A minibinder against a bacterial nuclear transport factor 2 family protein

The surface we are looking at combines helices with neighbouring strands, and it belongs to a bacterial protein of the nuclear transport factor 2 family. A 65-residue minibinder covers it using two helices and the loop between them. Every structure and every shift in binding here is a computed prediction, with no measurement to confirm it.

Here is the target: MTRTEAFEKAWRLAMKGDFTLVDEIYHPDYKATDVTTGIEHNLADDKAVVSSFAEEVTIGPYKTLSESENSLQVHPFSRFKNKEIFNSGKTSITYKEGKIVTQTSTMEDLDYDPSEGQDWNWEDYE

And here is the starting binder: SRRKLTPEEKAEQKEKIKKLAKLILKKYENPNYAIEVFLEIYKDLMKLDEEDRDEAIDVLIKELE

This is the structural model for those sequences.
Amino acid sequence: MTRTEAFEKAWRLAMKGDFTLVDEIYHPDYKATDVTTGIEHNLADDKAVVSSFAEEVTIGPYKTLSESENSLQVHPFSRFKNKEIFNSGKTSITYKEGKIVTQTSTMEDLDYDPSEGQDWNWEDYE
Amino acid sequence: SRRKLTPEEKAEQKEKIKKLAKLILKKYENPNYAIEVFLEIYKDLMKLDEEDRDEAIDVLIKELE
């Protein structure tokens, strides 16, 4: 299983309320930062966001943008279900002792549906 | 009045927090901004004792409804 697949699997279970894999893959020293706002948050904050918005959003496929020994950059798409609002994200991840220790994320609003003309559908990820 | 909530009351508080998230999402045109607003509010709420937090959530829900 690739690191992108492990990351995706952990958070898809979390969207359903199961944080078991999230708890396994994150380092105790973990910190996250939103590059756009500079806001830092911890894993409990991440879980709260996912728990609170899981019914409102569909997370599309994750693509690997880059990978090294201790880093990973992934590119998720998202749709807010009832508003047809689309986003493109970039999450840069670093590892310590084989566990995720930092995440830095950016998010861009899209004025188009990123699934159009592609080999995937939003329903595949609901 | 600074008691700990029962497991049932904690579950109800989690449902209130989800309702608050939906109201914030509805208020703002940009959903990513709405999530940032929610996160700032959430972090402030978690600084409160459980009972005070519950009261603050009720106030916020009424203000946004």
């Amino acid at each position: 299983m690739t690191r992108t697949e492990a990351f995706e699997k952990a958070w898809r279970l979390a969207m359903k309320g199961d944080f078991t894999l999230v708890d396994e893959i994150y380092h105790p020293d973990y910190k996250a930062t939103d590059v756009t706002t500079g806001i830092e948050h911890n894993l409990a904050d991440d879980k709260a966001v996912v728990s609170s918005f899981a019914e409102e959003v569909t997370i599309g496929p994750y693509k690997t943008l880059s990978e090294s020994e201790n880093s990973l950059q992934v590119h998720p798409f998202s749709r807010f279900k009832n508003k047809e609002i689309f986003n493109s994200g970039k999450t840069s991840i670093t590892y310590k002792e084989g566990k995720i220790v930092t995440q830095t994320s950016t998010m861009e609003d899209l004025d188009y549906d990123p699934s159009e003309g592609q080999d995937w559908n939003w329903e595949d990820y609901e | 009045s600074r008691r700990k909530l029962t497991p049932e009351e904690k579950a109800e508080q989690k449902e209130k927090i989800k309702k608050l998230a939906k109201l914030i999402l509805k208020k703002y045109e940009n959903p990513n901004y709405a999530i940032e607003v929610f996160l700032e509010i959430y972090k402030d709420l978690m600084k409160l004792d459980e009972e005070d937090r519950d009261e603050a959530i009720d106030v916020l829900i009424k203000e946004l409804e």

The binder's first helix lies over target S52, F53 and E56. Its second runs from target F80 and I85, past V49, to H41 and D45. Each design is built on the best so far, which we call the reference, and is compared with it.

Design 1. The L25H and I35V variant is predicted to underperform the reference badly. In the starting binder, L25 on the first helix rests against target F53, E56 and F80, while I35 on the second meets V49, F53 and F80. The variant has no reliable docked structure. A polar ring and a shorter side chain may suit this hydrophobic patch poorly, but this pair alone cannot tell us which matters.

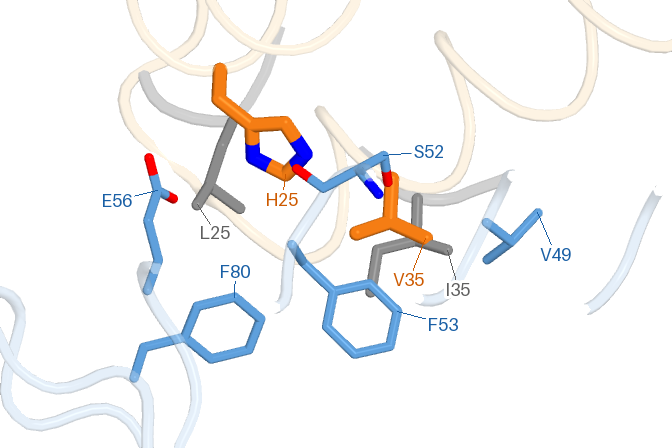
Binder L25H and I35V near target V49, F53, E56 and F80, with old side chains in gray, new ones in orange and target residues in blue. The close-ups each come from a single predicted structure, whose polar contacts are dashed; the description keeps to bonds found in a majority of the models.

Design 2. A21M with F38G sharply weakens predicted binding. Binder A21, on the first helix, and F38, on the second, both touch target S52 and F53, and F38 also covers V49. With both changed, the binder cannot be placed with confidence. Methionine may crowd one spot while glycine empties the other and loosens its helix.

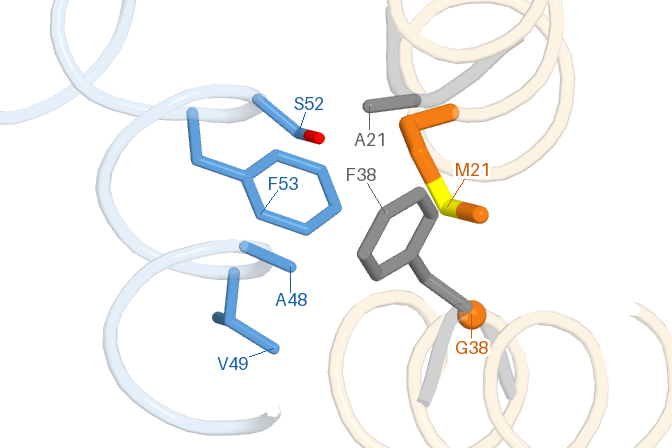
Binder A21M and F38G near target V49, S52 and F53.

Design 3. We score E40R, and the computed verdict is beneficial. Glutamate on the binder's second helix only grazes target I39, whereas arginine packs against it, and binder E36 joins in. E36 also no longer sits close to the like-charged target D34, although binder K22 and L25 give up some packing. Arginine's long chain and positive charge plausibly suit this acidic neighbourhood. E40R enters the reference.

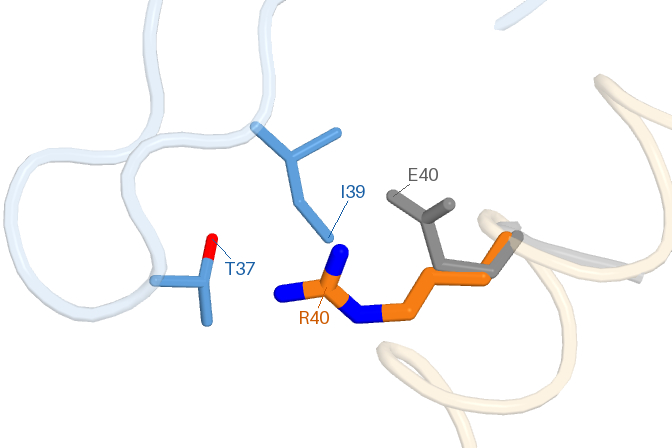
Binder E40R near target T37 and I39.

Design 4. The Y42Q variant's predicted binding parallels the reference. The tyrosine, on the second helix, leans on target A48. Glutamine keeps that contact and hydrogen-bonds to target D45, but binder K43 loses its salt bridge to the same aspartate. The exchange may simply balance out, and we keep tyrosine.

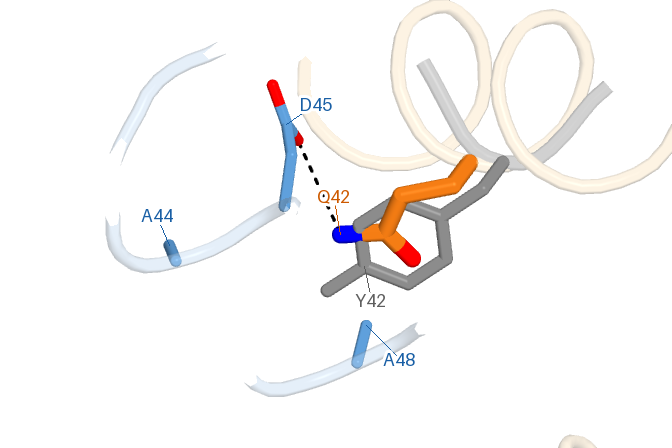
Binder Y42Q near target D45 and A48.

Design 5. L25A weakens modelled binding. Alanine preserves the backbone hydrogen bond to target K83, but it no longer reaches F53 or E56. We can infer that the side chain here contributes something the backbone cannot supply alone.

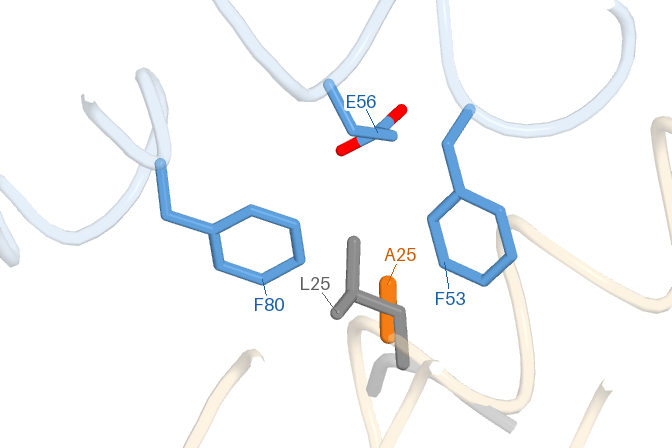
Binder L25A near target F53, E56 and F80.

Design 6. For A21K, the predicted verdict is severely detrimental. Alanine fits against target S52 and F53, and with lysine no trustworthy complex emerges. There is probably too little room for a long side chain, and burying a charge would add to the cost.

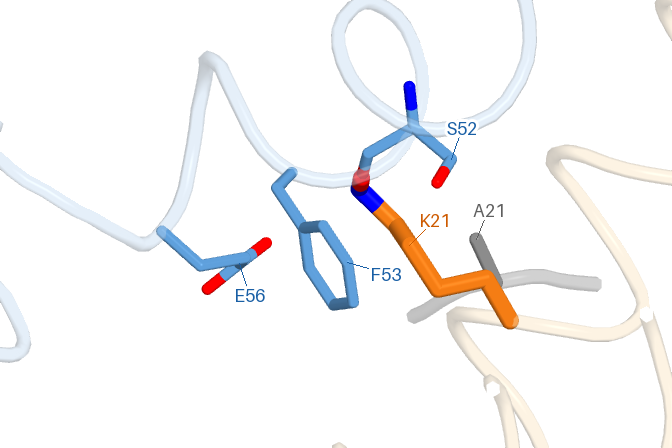
Binder A21K near target S52, F53 and E56.

Design 7. The L39I variant is expected to fall far below the reference. This leucine on the second helix lies against target I39, H41 and D45, and its replacement trades those partners for V49. The two side chains are the same size, so shape is the likely issue: isoleucine branches closer to the backbone.

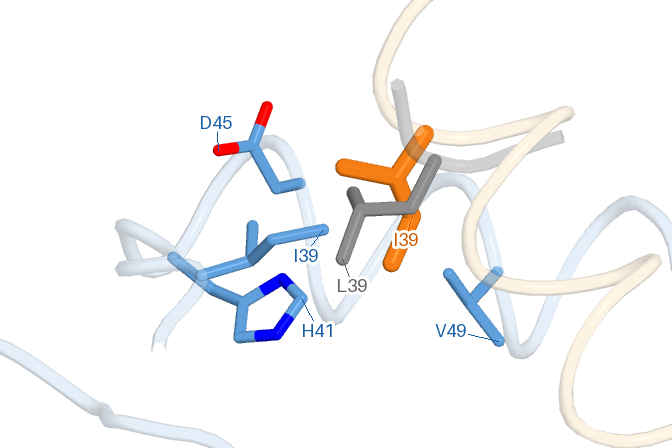
Binder L39I near target I39, H41, D45 and V49.

Design 8. K18R leaves predicted binding essentially unchanged. The lysine, on the first helix, just brushes target S51 and S52. Arginine donates a hydrogen bond to the S51 backbone, while binder A21 slips off target S52 and L39 off H41. The extra bond brings no evident net gain, so lysine stays.

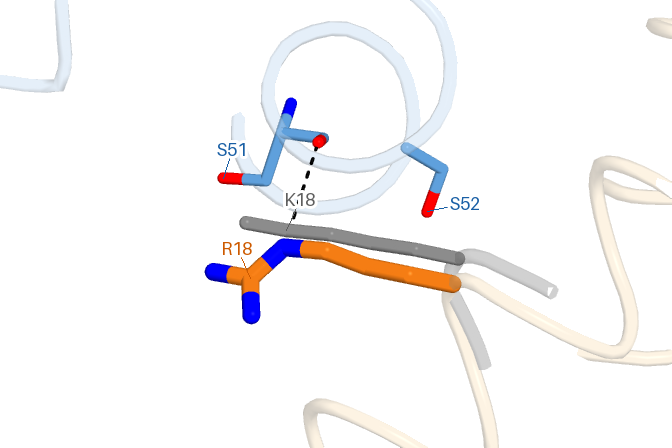
Binder K18R near target S51 and S52.

Design 9. We score E29D, and the computed verdict is inconsequential. Both acids sit in the binder's loop and hardly reach target K83 and I85, which probably makes their length unimportant. Binder L39 loses touch with target H41, at no apparent cost. We keep glutamate.

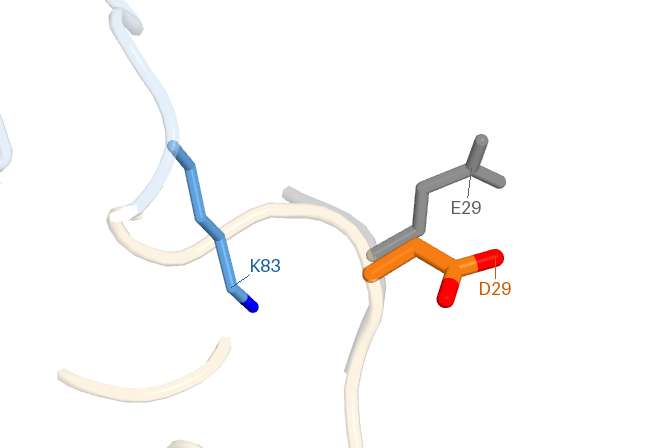
Binder E29D near target K83.

Design 10. The L39M variant's predicted binding underperforms the reference. Methionine holds on to target D45 and picks up V49, but leaves I39 and H41, and binder E36 also comes away from target I39. The penalty is smaller than with isoleucine. Both results suggest that leucine's shape fits this spot best of the three.

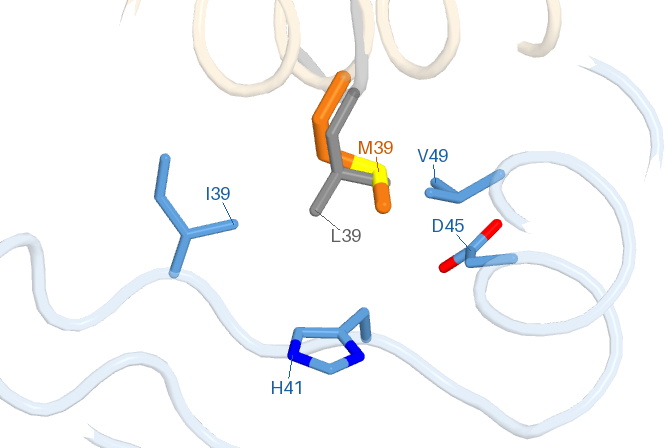
Binder L39M near target I39, H41, D45 and V49.

Design 11. F38M greatly weakens computed binding. Phenylalanine spans target V49, S52 and F53, and with methionine the complex becomes too uncertain to read. Methionine is hydrophobic too, so the site may need the broad, rigid face of a ring.

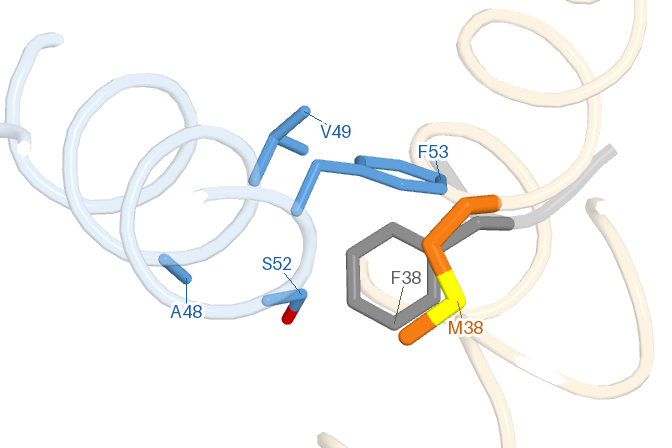
Binder F38M near target V49, S52 and F53.

Design 12. For K22E, the predicted verdict is neutral. The lysine on the first helix forms a salt bridge with target E55, and glutamate finds no lasting partner. Even a charge reversal is tolerated, so that bridge probably contributes little, as is common for ion pairs exposed to water. The reference keeps lysine.

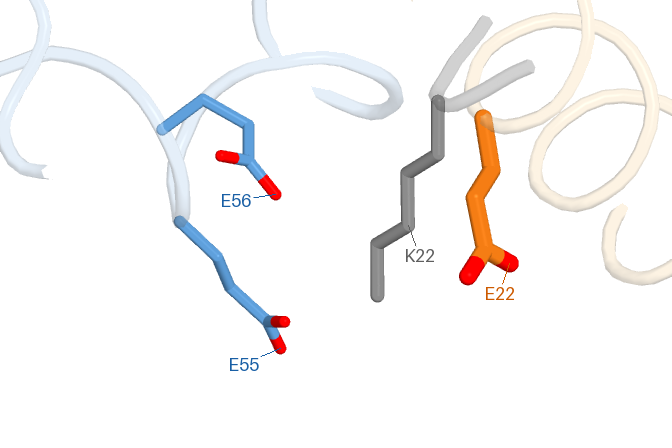
Binder K22E near target E55 and E56.

Design 13. The L25R variant is predicted to match the reference. Arginine still packs against target F53 and E56, and forms a salt bridge with E56, though the backbone bond to K83 goes. Its hydrocarbon stem seems to stand in for leucine, providing the reach that alanine lacks. With no clear gain, leucine stays.

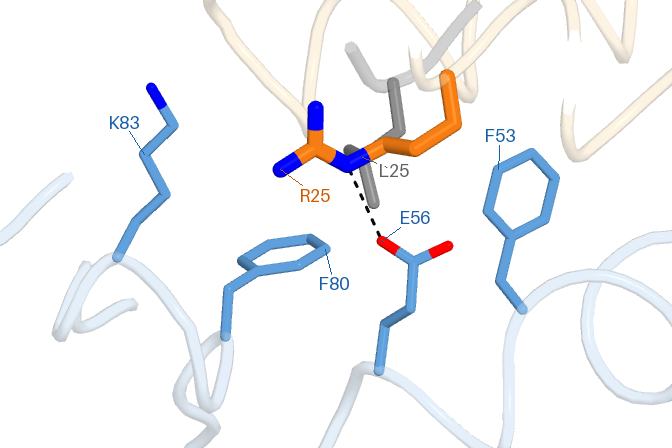
Binder L25R near target F53, E56 and K83.

Design 14. F38L drastically weakens predicted binding. Where the ring covers target V49, S52 and F53, leucine yields no dependable binding arrangement. Together with methionine, this argues that hydrophobicity alone is not enough at binder position 38.

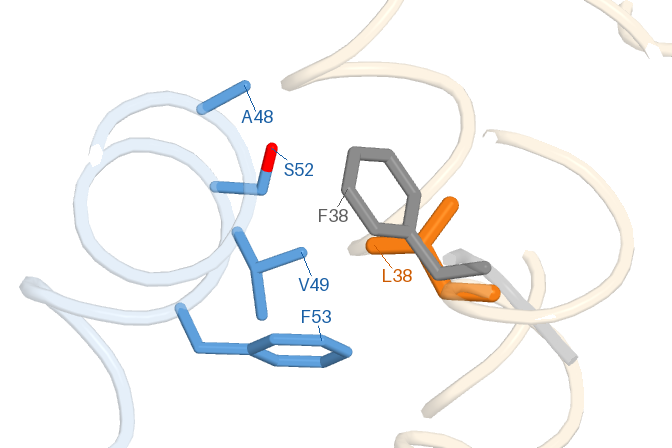
Binder F38L near target V49, S52 and F53.

Design 15. We score K22F with E29M, and the computed verdict is strongly detrimental. Phenylalanine exchanges the salt bridge to target E55 for packing on E56, and methionine makes no steady contact from the loop. Binder Y28 loses its backbone bond to target K83. Yet K22E loses both that bond and the bridge without harm, so the contacts do not explain this drop, and neither mutation can be singled out.

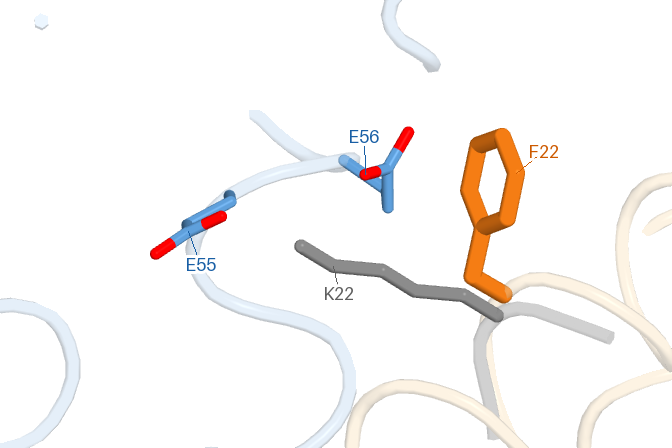
Binder K22F near target E55 and E56.

Design 16. The I17L and K43Q variant is predicted to outperform the reference. Position 17, on the first helix, only skims target S52 before and after. On the second helix, glutamine keeps lysine's hydrogen bond to the target E40 backbone and replaces the salt bridge to D45 with a hydrogen bond. Binder K18, K22 and L39 gain packing on target S52, E56 and V49, respectively. The binder may sit more snugly, though we cannot divide the credit. Both mutations join E40R in the reference.

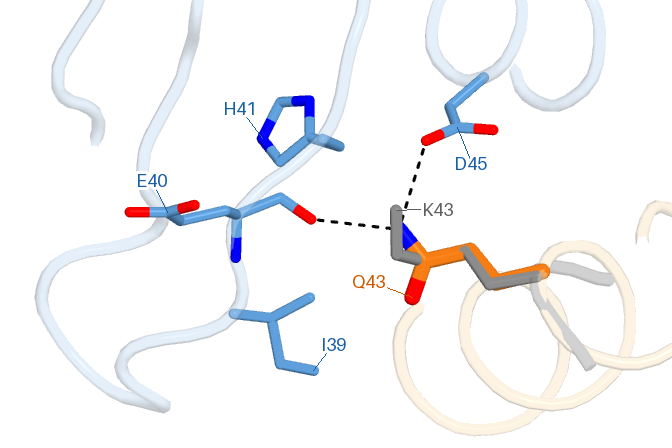
Binder K43Q near target E40 and D45.

Design 17. I35V leaves modelled binding about where it is. Valine touches target F53 and F80 just as isoleucine does, so the extra carbon seems dispensable. This points to L25H, or the combination, as the trouble in design 1, although the reference has changed since. We keep isoleucine.

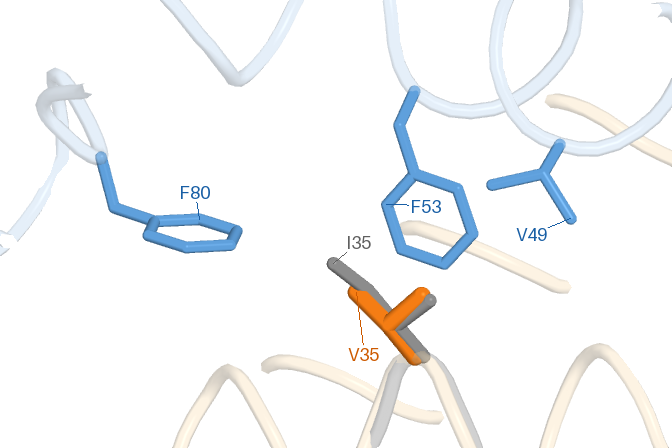
Binder I35V near target F53 and F80.

Design 18. For E29D on the updated reference, the predicted verdict is again inconsequential. Either acid remains at the fringe of target K83 and I85, and the mutation is not carried forward.

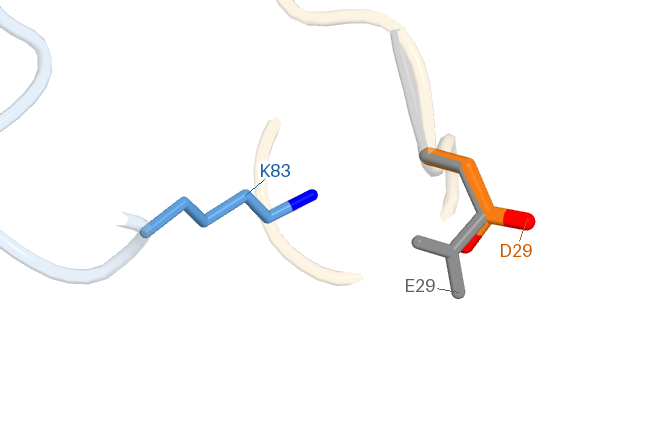
Binder E29D near target K83.

Design 19. The A21F and P31L variant's predicted binding falls well short of the reference. Phenylalanine still touches target S52 and F53. Leucine, replacing the proline that begins the second helix, keeps target F80 but exchanges I85 for V57 and M107. Meanwhile binder L25 leaves target F53, and both L25 and Y28 lose their backbone bonds to K83. Added bulk may be shifting the binder, but either mutation could be responsible.

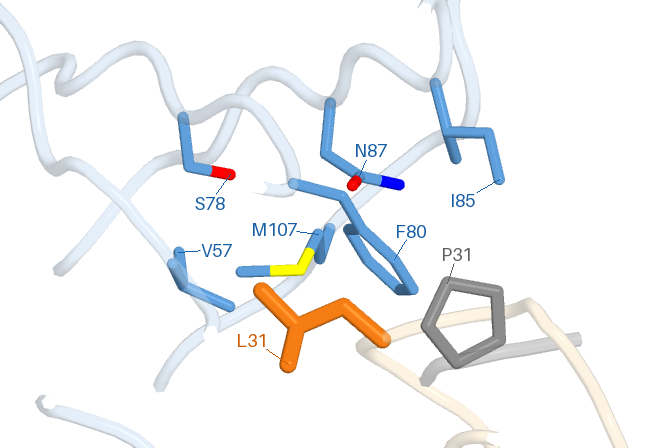
Binder P31L near target V57, F80, I85 and M107.

The best design overall is design 16, which carries I17L, E40R and K43Q and is predicted to bind better than the start, with a confidently modelled interface.

Here is its sequence: SRRKLTPEEKAEQKEKLKKLAKLILKKYENPNYAIEVFLRIYQDLMKLDEEDRDEAIDVLIKELE

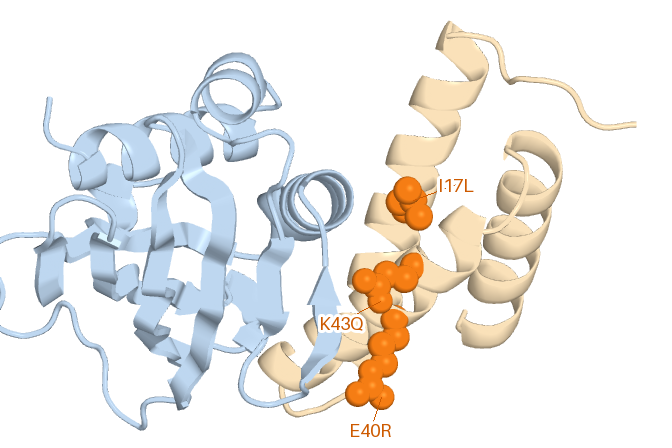
The whole final complex, with the target in pale blue, the binder in pale orange and the side chains that differ from the start as orange spheres.

So what does this target want? The predictions favor a close hydrophobic fit around target V49, F53 and F80. On the binder, that means phenylalanine at 38, a small alanine at 21, and a side chain at 25 with the reach of leucine or arginine. Position 35 accepts isoleucine or valine, and position 39, beside target H41 and D45, prefers leucine.

Around that core, the predictions favor arginine at 40 against target I39, and glutamine at 43 paired with leucine at 17. Binder N30 and N32 hydrogen-bond to target D109, but their importance is untested. Positions 18, 22, 29 and 42 each tolerate the polar substitution tried there, and an added hydrogen bond need not pay off. The changes to avoid, by these predictions, are enlarging position 21, removing the ring at 38, trimming 25 to alanine, reshaping 39, and making 22 and 29 hydrophobic together.